A binder for this site has to cover a mostly helical surface where greasy side chains alternate with bare glycines and polar groups. Burying the nonpolar parts releases water, but any polar group buried alongside them needs a new partner. The target is flagellar assembly protein H from Mordavella massiliensis, and the binder is a 64-residue minibinder. All structures and binding effects here are computed, not measured, and may be mistaken.

Target sequence: MSIYEYDQERHMRQEREQSYEKGLADGHAQGFTEGHARGFTDGQAKGLAEGHAQGFTDGQVQGVAEGKRSIVVNLARSGMAAEEIARIAETDVELIREWIREQI

Starting binder: STKEQIDITQASANYVVSQLKKMRELGQGDPDNPGVQVLVSELKALFRRYDRLSARFARELANQ

Structure prediction before any mutation:
Amino acid sequence: MSIYEYDQERHMRQEREQSYEKGLADGHAQGFTEGHARGFTDGQAKGLAEGHAQGFTDGQVQGVAEGKRSIVVNLARSGMAAEEIARIAETDVELIREWIREQI
Amino acid sequence: STKEQIDITQASANYVVSQLKKMRELGQGDPDNPGVQVLVSELKALFRRYDRLSARFARELANQ
């Protein structure tokens, strides 16, 4: 059994401030529990104030797609094969290969 | 806010990727390594979160 696995868990805990609890399946969501319902409502109101809700909602869709692609690219740069990335992301391997080729 | 949810998911995913990279640099990147399996499990959950957010926003856009 590797001591690096044990050390890594300790490093993750030591490097994480208390605002990022390791607890775990949804610890990151818990850190912002108070804000998620209000934040969503505020975002919708701001989108309407800035011209139209459609434009705001389009920006949200684009932001999520860009975020997912960036993680895929980072995984590939760390040496992970496209086939494995596709399995982890539950995404078509051809699309994963396209994202990697474009360096998104 | 929705942007905050995206940013949190991104930060968590970037952290997990950086931990995987560190393990590979230490020669501990074997897929059978339990530490790697834990990080991969976390990454799967984060990708599912991206998909849920995307599906939610697509429904909101269609309902305008």

The binder starts with two helices against the target. The first runs past the target's Val64, Ile71, Asn74 and Leu75. The second sets Phe47 among the target's Ile71, Val72, Leu75 and Ile88, and forms salt bridges to its Lys68 and Glu90. Each candidate is an edit of the parent, meaning the best design so far, and is compared with it.

What does I8V do, given that Ile8 in the binder's first helix only grazes the target's Phe32? Predicted affinity stays about the same. Val8 has no lasting target contact, and the binder shifts so that its Lys21 meets the target's Ser78. The lost methyl group probably contributed little.

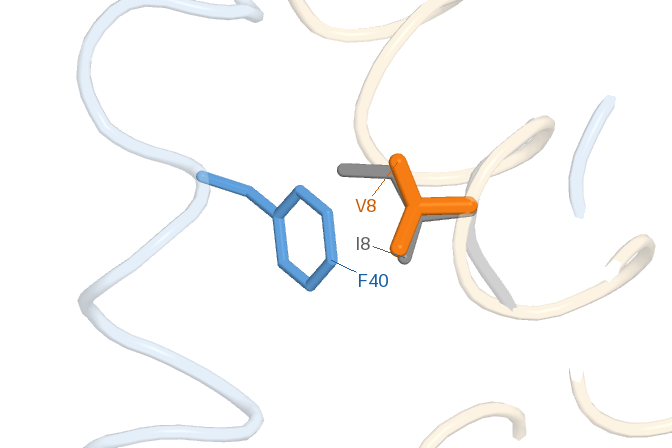
I8V near the target's Phe40, with the old side chain gray, the new one orange and target residues blue. Only one of the repeated predictions is pictured each time, with dashes for its possible hydrogen bonds; the text counts only contacts that most of the models share.

How does Q28R fare, placing a charge on a binder loop where Gln28 has no steady hold on the target? There is no real change in predicted affinity. Arg28 finds no partner either, so its charge presumably stays in water. The Lys21 contact appears in this shifted pose too.

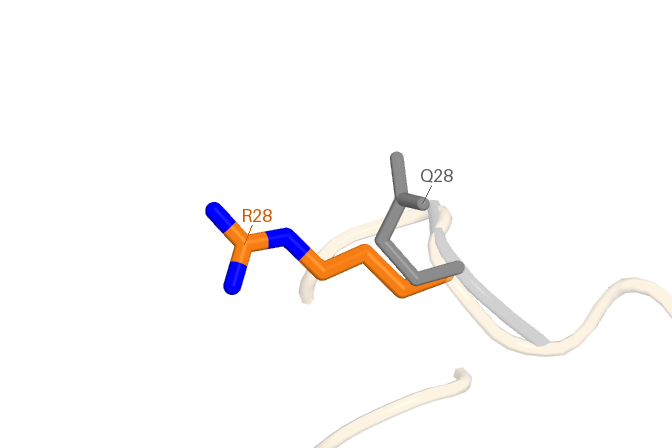
Q28R, with no target residue close enough to show.

Leu39, in the binder's second helix, makes no regular target contact, so what comes of L39Y? Predicted affinity holds level. The ring remains unengaged, which may explain why its bulk is tolerated. Elsewhere, the binder's Lys21 reaches the target's Ser78, and its Arg24 hydrogen-bonds to the backbone of the target's Gly79.

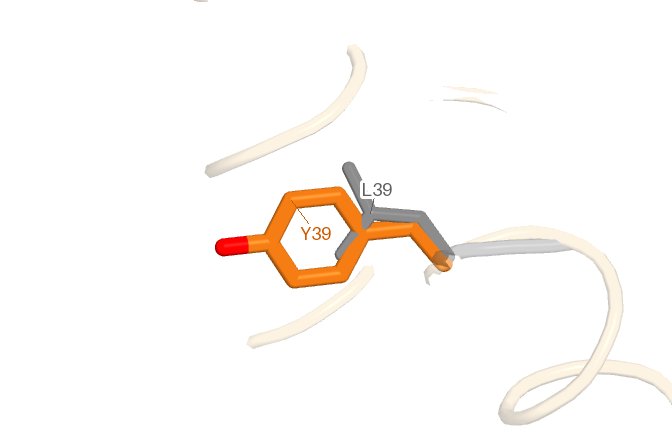
L39Y, with no target residue nearby.

What follows from S1Q at the binder's N-terminus, where Ser1 brushes the target's Phe40? Predicted affinity decreases. Gln1 keeps no steady contact, although the binder's Lys21 again meets the target's Ser78. So faint a lost contact hardly explains the result. Serine is good at capping the start of a helix, and glutamine may do that less well.

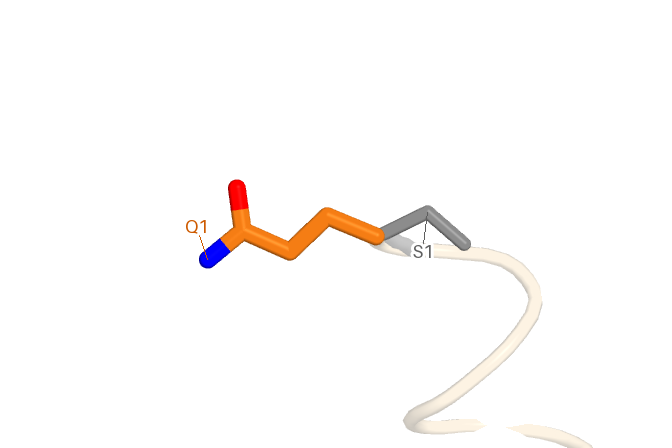
S1Q, with no target residue in range.

Ala13 in the binder's first helix rests on the target's Ile71, so how does A13G compare? Predicted affinity is essentially unchanged. Gly13 only skims Ile71, and the binder's Leu43 loses the target's Ile88. Glycine also tends to loosen helices, so the contacts leave this tolerance unexplained.

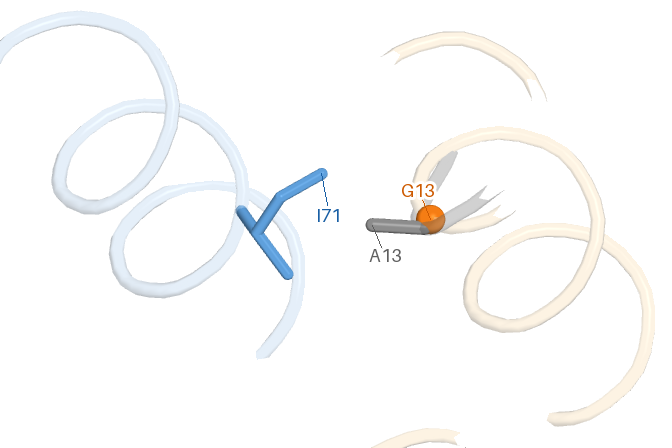
A13G beside the target's Ile71.

What happens with I6V, which shortens a first-helix side chain lying against the target's Gly63 and Val64? The edit makes little difference to predicted affinity. Val6 gives up Gly63 but keeps Val64, suggesting that this nonpolar pairing is the more useful of the two.

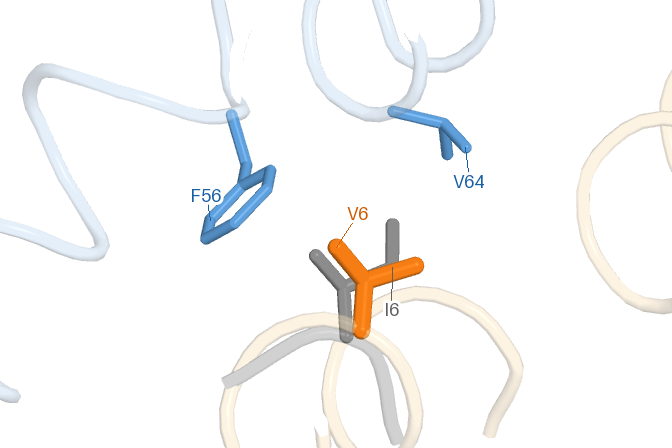
I6V with the target's Phe56 and Val64.

Pro34, in the binder's second helix, has no stable target contact, so what is the effect of P34Q? Predicted affinity remains much as it was. Gln34 is equally unengaged, and the rigid proline ring seems dispensable here.

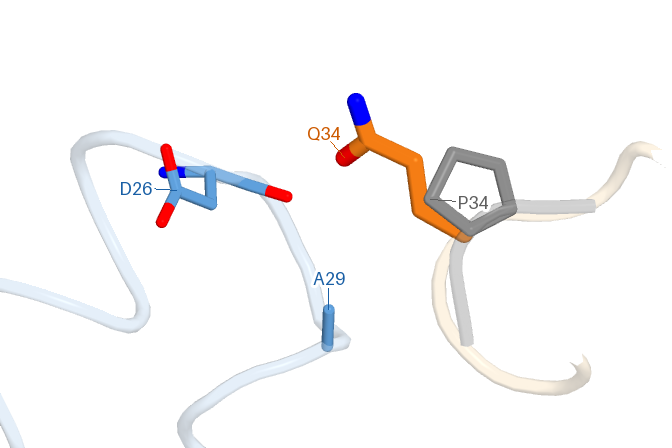
P34Q near the target's Asp26 and Ala29.

How does L26M turn out, when Leu26 of the binder's first helix holds no part of the target consistently? Predicted affinity hardly moves. Met26 adds no contact of its own, so the exchange of similar nonpolar groups probably goes unfelt. The binder's Lys21 once more settles on the target's Ser78.

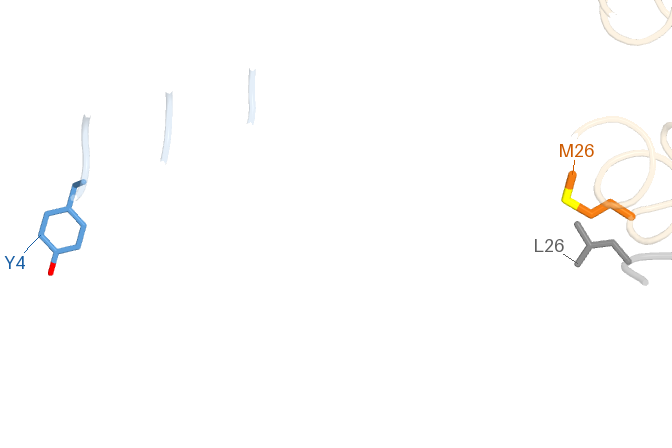
L26M near the target's Tyr4.

The binder's terminal Gln64 lies against the target's Gln54 and hydrogen-bonds to its Thr57, so what does Q64L bring? Predicted affinity is comparable to the parent's. Leu64 cannot make that side-chain bond, but it covers the target's Ala53 and Gln54, and the binder's Lys21 contact recurs. Added packing may offset an exposed hydrogen bond.

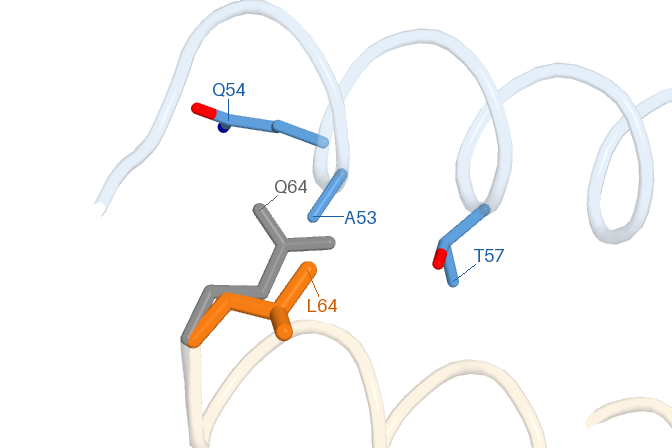
Q64L with the target's Ala53, Gln54 and Thr57.

What about I8L, which replaces the binder isoleucine that grazes the target's Phe32 with its isomer? Predicted affinity increases, and this candidate becomes the parent. Leu8 has no steady target contact, and the binder adopts a different pose, so direct packing does not explain the gain. Isoleucine and valine both branch right beside the backbone, whereas leucine fits a helix more easily. A steadier first helix would account for leucine helping where valine does not.

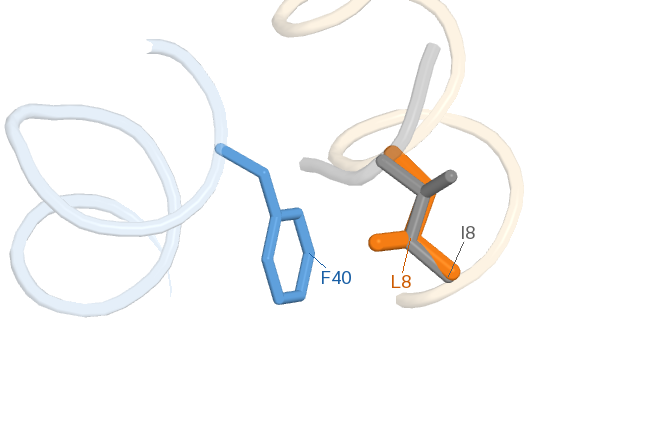
I8L near the target's Phe40.

In the new parent, Gln10 of the binder's first helix lies against the target's Gly67, so what does Q10S do? Predicted affinity stays about level. Ser10 lightly touches the target's Gly67 and Ile71, and the pose changes. The long amide side chain appears unnecessary.

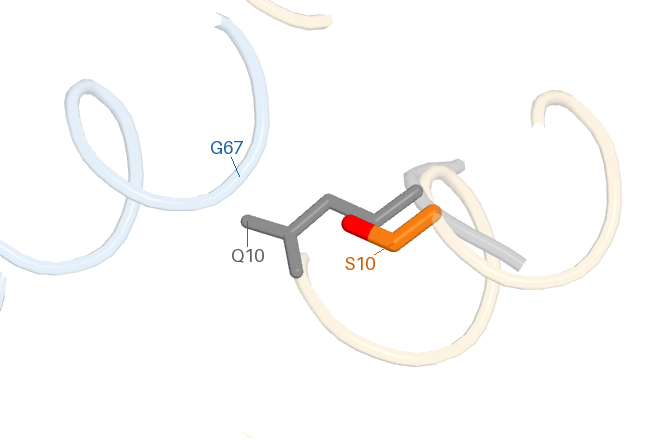
Q10S opposite the target's Gly67.

And what of Q10A, which puts a methyl group in place of that same glutamine against the target's Gly67? Predicted affinity increases, and the edit is carried forward with I8L. Ala10 just brushes the target's Ile71, while the binder's Leu61 regains its starting contact with the target's Thr57. Since serine brings no gain, small size alone seems insufficient. Alanine favors a helix and has no polar group to bury, which may suit a close approach to this glycine-bearing face.

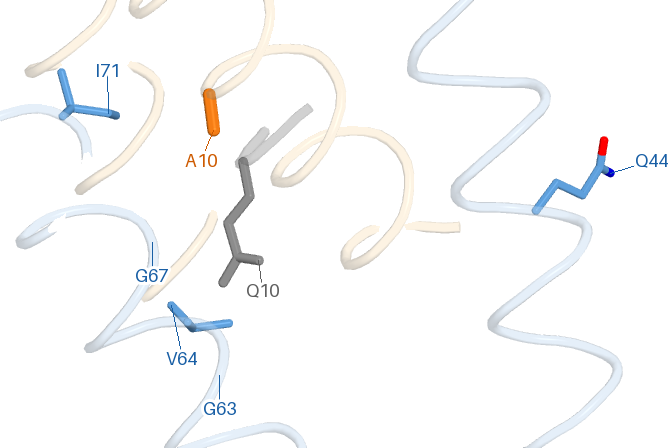
Q10A with the target's Gly63, Val64, Gly67 and Ile71.

How does Q28R behave in this parent, whose loop residue Gln28 still lacks a target partner? Again predicted affinity shows no clear change. Arg28 remains unpaired, probably too far from the target for its charge to matter.

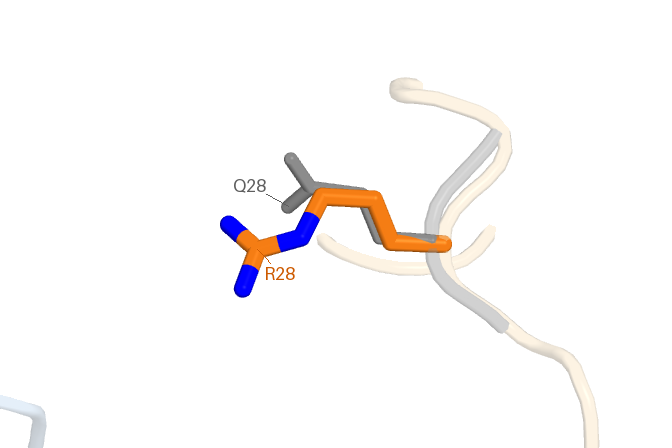
Q28R, with no target residue close enough to draw.

Ala11 in the binder's first helix makes no sustained target contact, so what results from A11T? Predicted affinity is about equal to the parent's. Thr11 gains no contact. Its branching beside the backbone is tolerated, a reminder that helix preference does not decide every position.

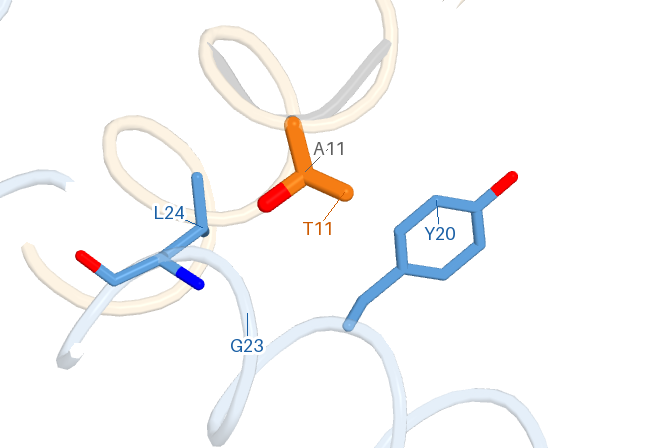
A11T near the target's Tyr20, Gly23 and Leu24.

What does R24N change, given that the binder's Arg24, late in the first helix, leans on the target's Gly79? Predicted affinity neither increases nor decreases appreciably. Asn24 instead hydrogen-bonds to the backbone of the target's Ser78. One modest edge contact seems to substitute for another, with no need for a charge.

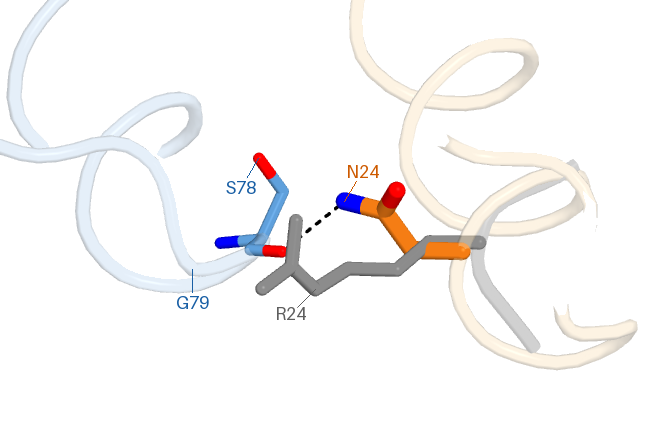
R24N with the target's Ser78 and Gly79.

How does A11L fare, putting a larger nonpolar group at the binder's unengaged Ala11? It leaves predicted affinity roughly where it was. Like threonine, Leu11 finds no lasting contact, so this position probably lies outside the working interface.

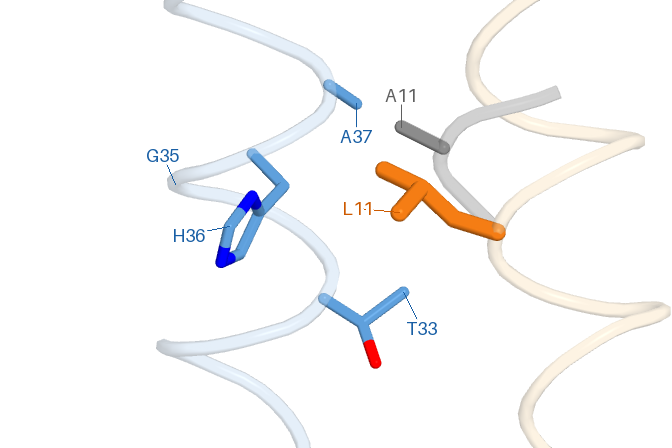
A11L near the target's Thr33, Gly35, His36 and Ala37.

What comes of L39A, which trims the second helix's Leu39, still without a regular target contact? Predicted affinity stays similar. Ala39 has no contact either. The binder's Lys3 picks up the target's Gln60, while its Leu43 and Tyr50 release the target's Ile88 and Val64, respectively. With tyrosine also tolerated, size seems to matter little here.

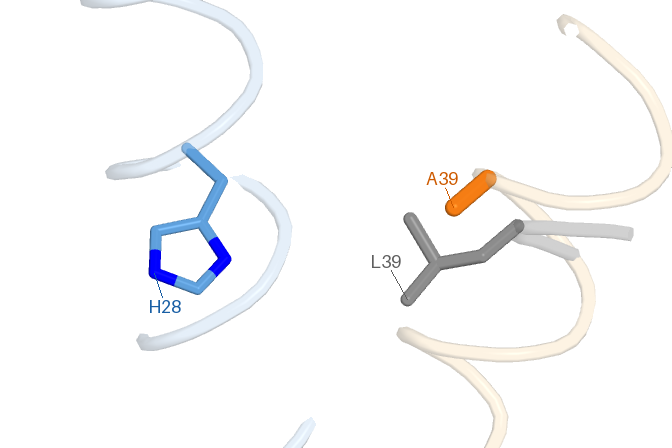
L39A near the target's His28.

Leu46, also in the binder's second helix, has no steady target contact, so what does L46M do? Predicted affinity decreases sharply. Met46 stays unengaged, but the pose shifts. The binder's Tyr50 gains the target's Ile71, while Lys3, Arg24 and Leu43 lose the target's Val64, Gly79 and Ile88, respectively. Leu46 may support the binder's own core next to Phe47, a job the more flexible methionine could do poorly. The contacts alone do not account for the size of the drop.

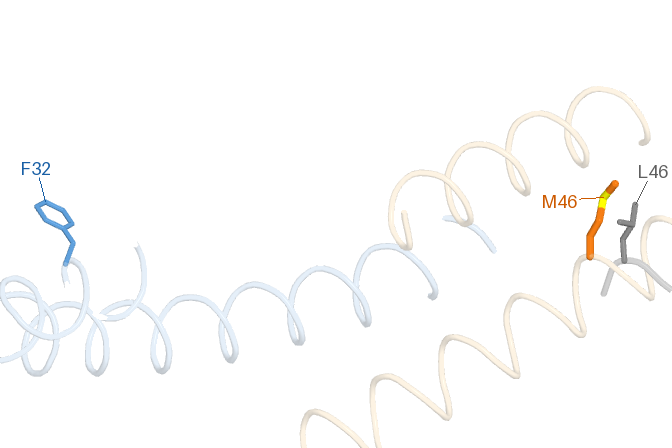
L46M near the target's Phe32.

What happens with N14Y, where Asn14 of the binder's first helix hydrogen-bonds to the target's Asn74? Predicted affinity decreases. Tyr14 packs against the target's Glu50, Gln54, Phe56, Ser70, Ile71 and Asn74 and hydrogen-bonds to Gln54, but the bond to Asn74 is gone. The binder's Lys3, Asp7 and Ala10 gain contacts, while its Phe57 and Leu61 lose the target's Gln60 and Thr57. The ring probably forces a rearrangement that costs more than its extra packing repays.

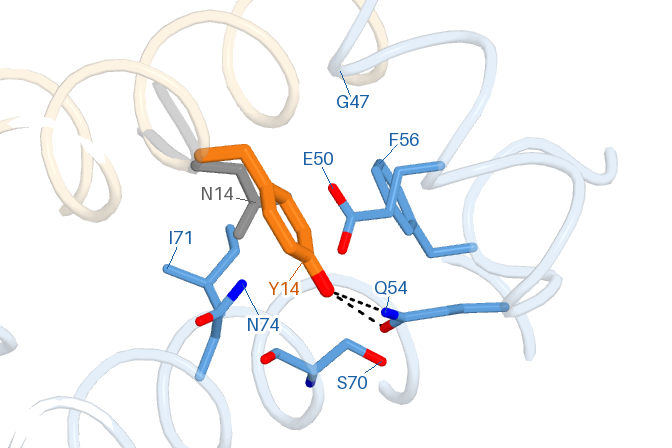
N14Y with the target's Glu50, Gln54, Phe56, Ser70, Ile71 and Asn74.

The best design overall is I8L/Q10A. Its predicted affinity is far higher than the starting binder's, and its interface is modelled with confidence.

Final binder: STKEQIDLTAASANYVVSQLKKMRELGQGDPDNPGVQVLVSELKALFRRYDRLSARFARELANQ

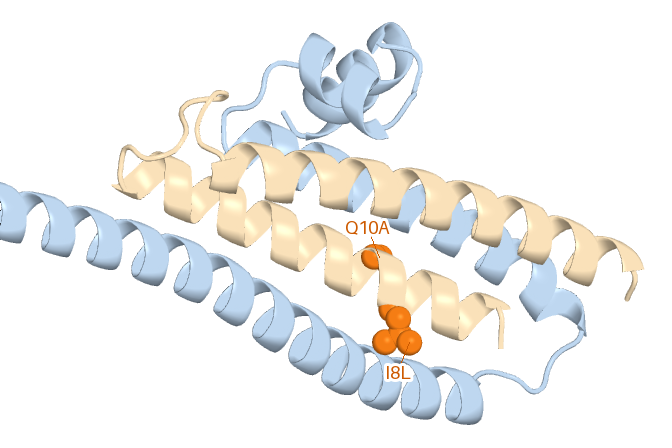
The final complex, with the target pale blue, the binder pale orange and the side chains changed by I8L/Q10A as orange spheres.

The predictions favor a binder that covers the target's nonpolar stripe with matching side chains. In the final model, the binder's aromatic Phe47 sits among the target's Ile71, Val72, Ile88 and Ala89, with Val17, Val40 and Leu43 covering Leu75 and Ile88 between them. The binder's Ile6, Tyr50 and Phe57 surround the target's Val64. At the margins, the binder's Arg48 and Asp51 pair with the target's Glu90 and Lys68, and Asn14 bonds to its Asn74. Most of these positions are never edited, so their roles are inferred from the structure.

The predicted gains come from helix-friendly residues that hardly touch the target: leucine at binder position 8 and alanine at position 10. The predictions also favor keeping the binder's Ser1, the compact amide of Asn14 and Leu46, while positions 11, 28 and 39 accept the replacements tried. They argue against glutamine at position 1, a bulky tyrosine at 14 and methionine at 46, and against assuming that more contacts make a better design or that a residue without any is free to change.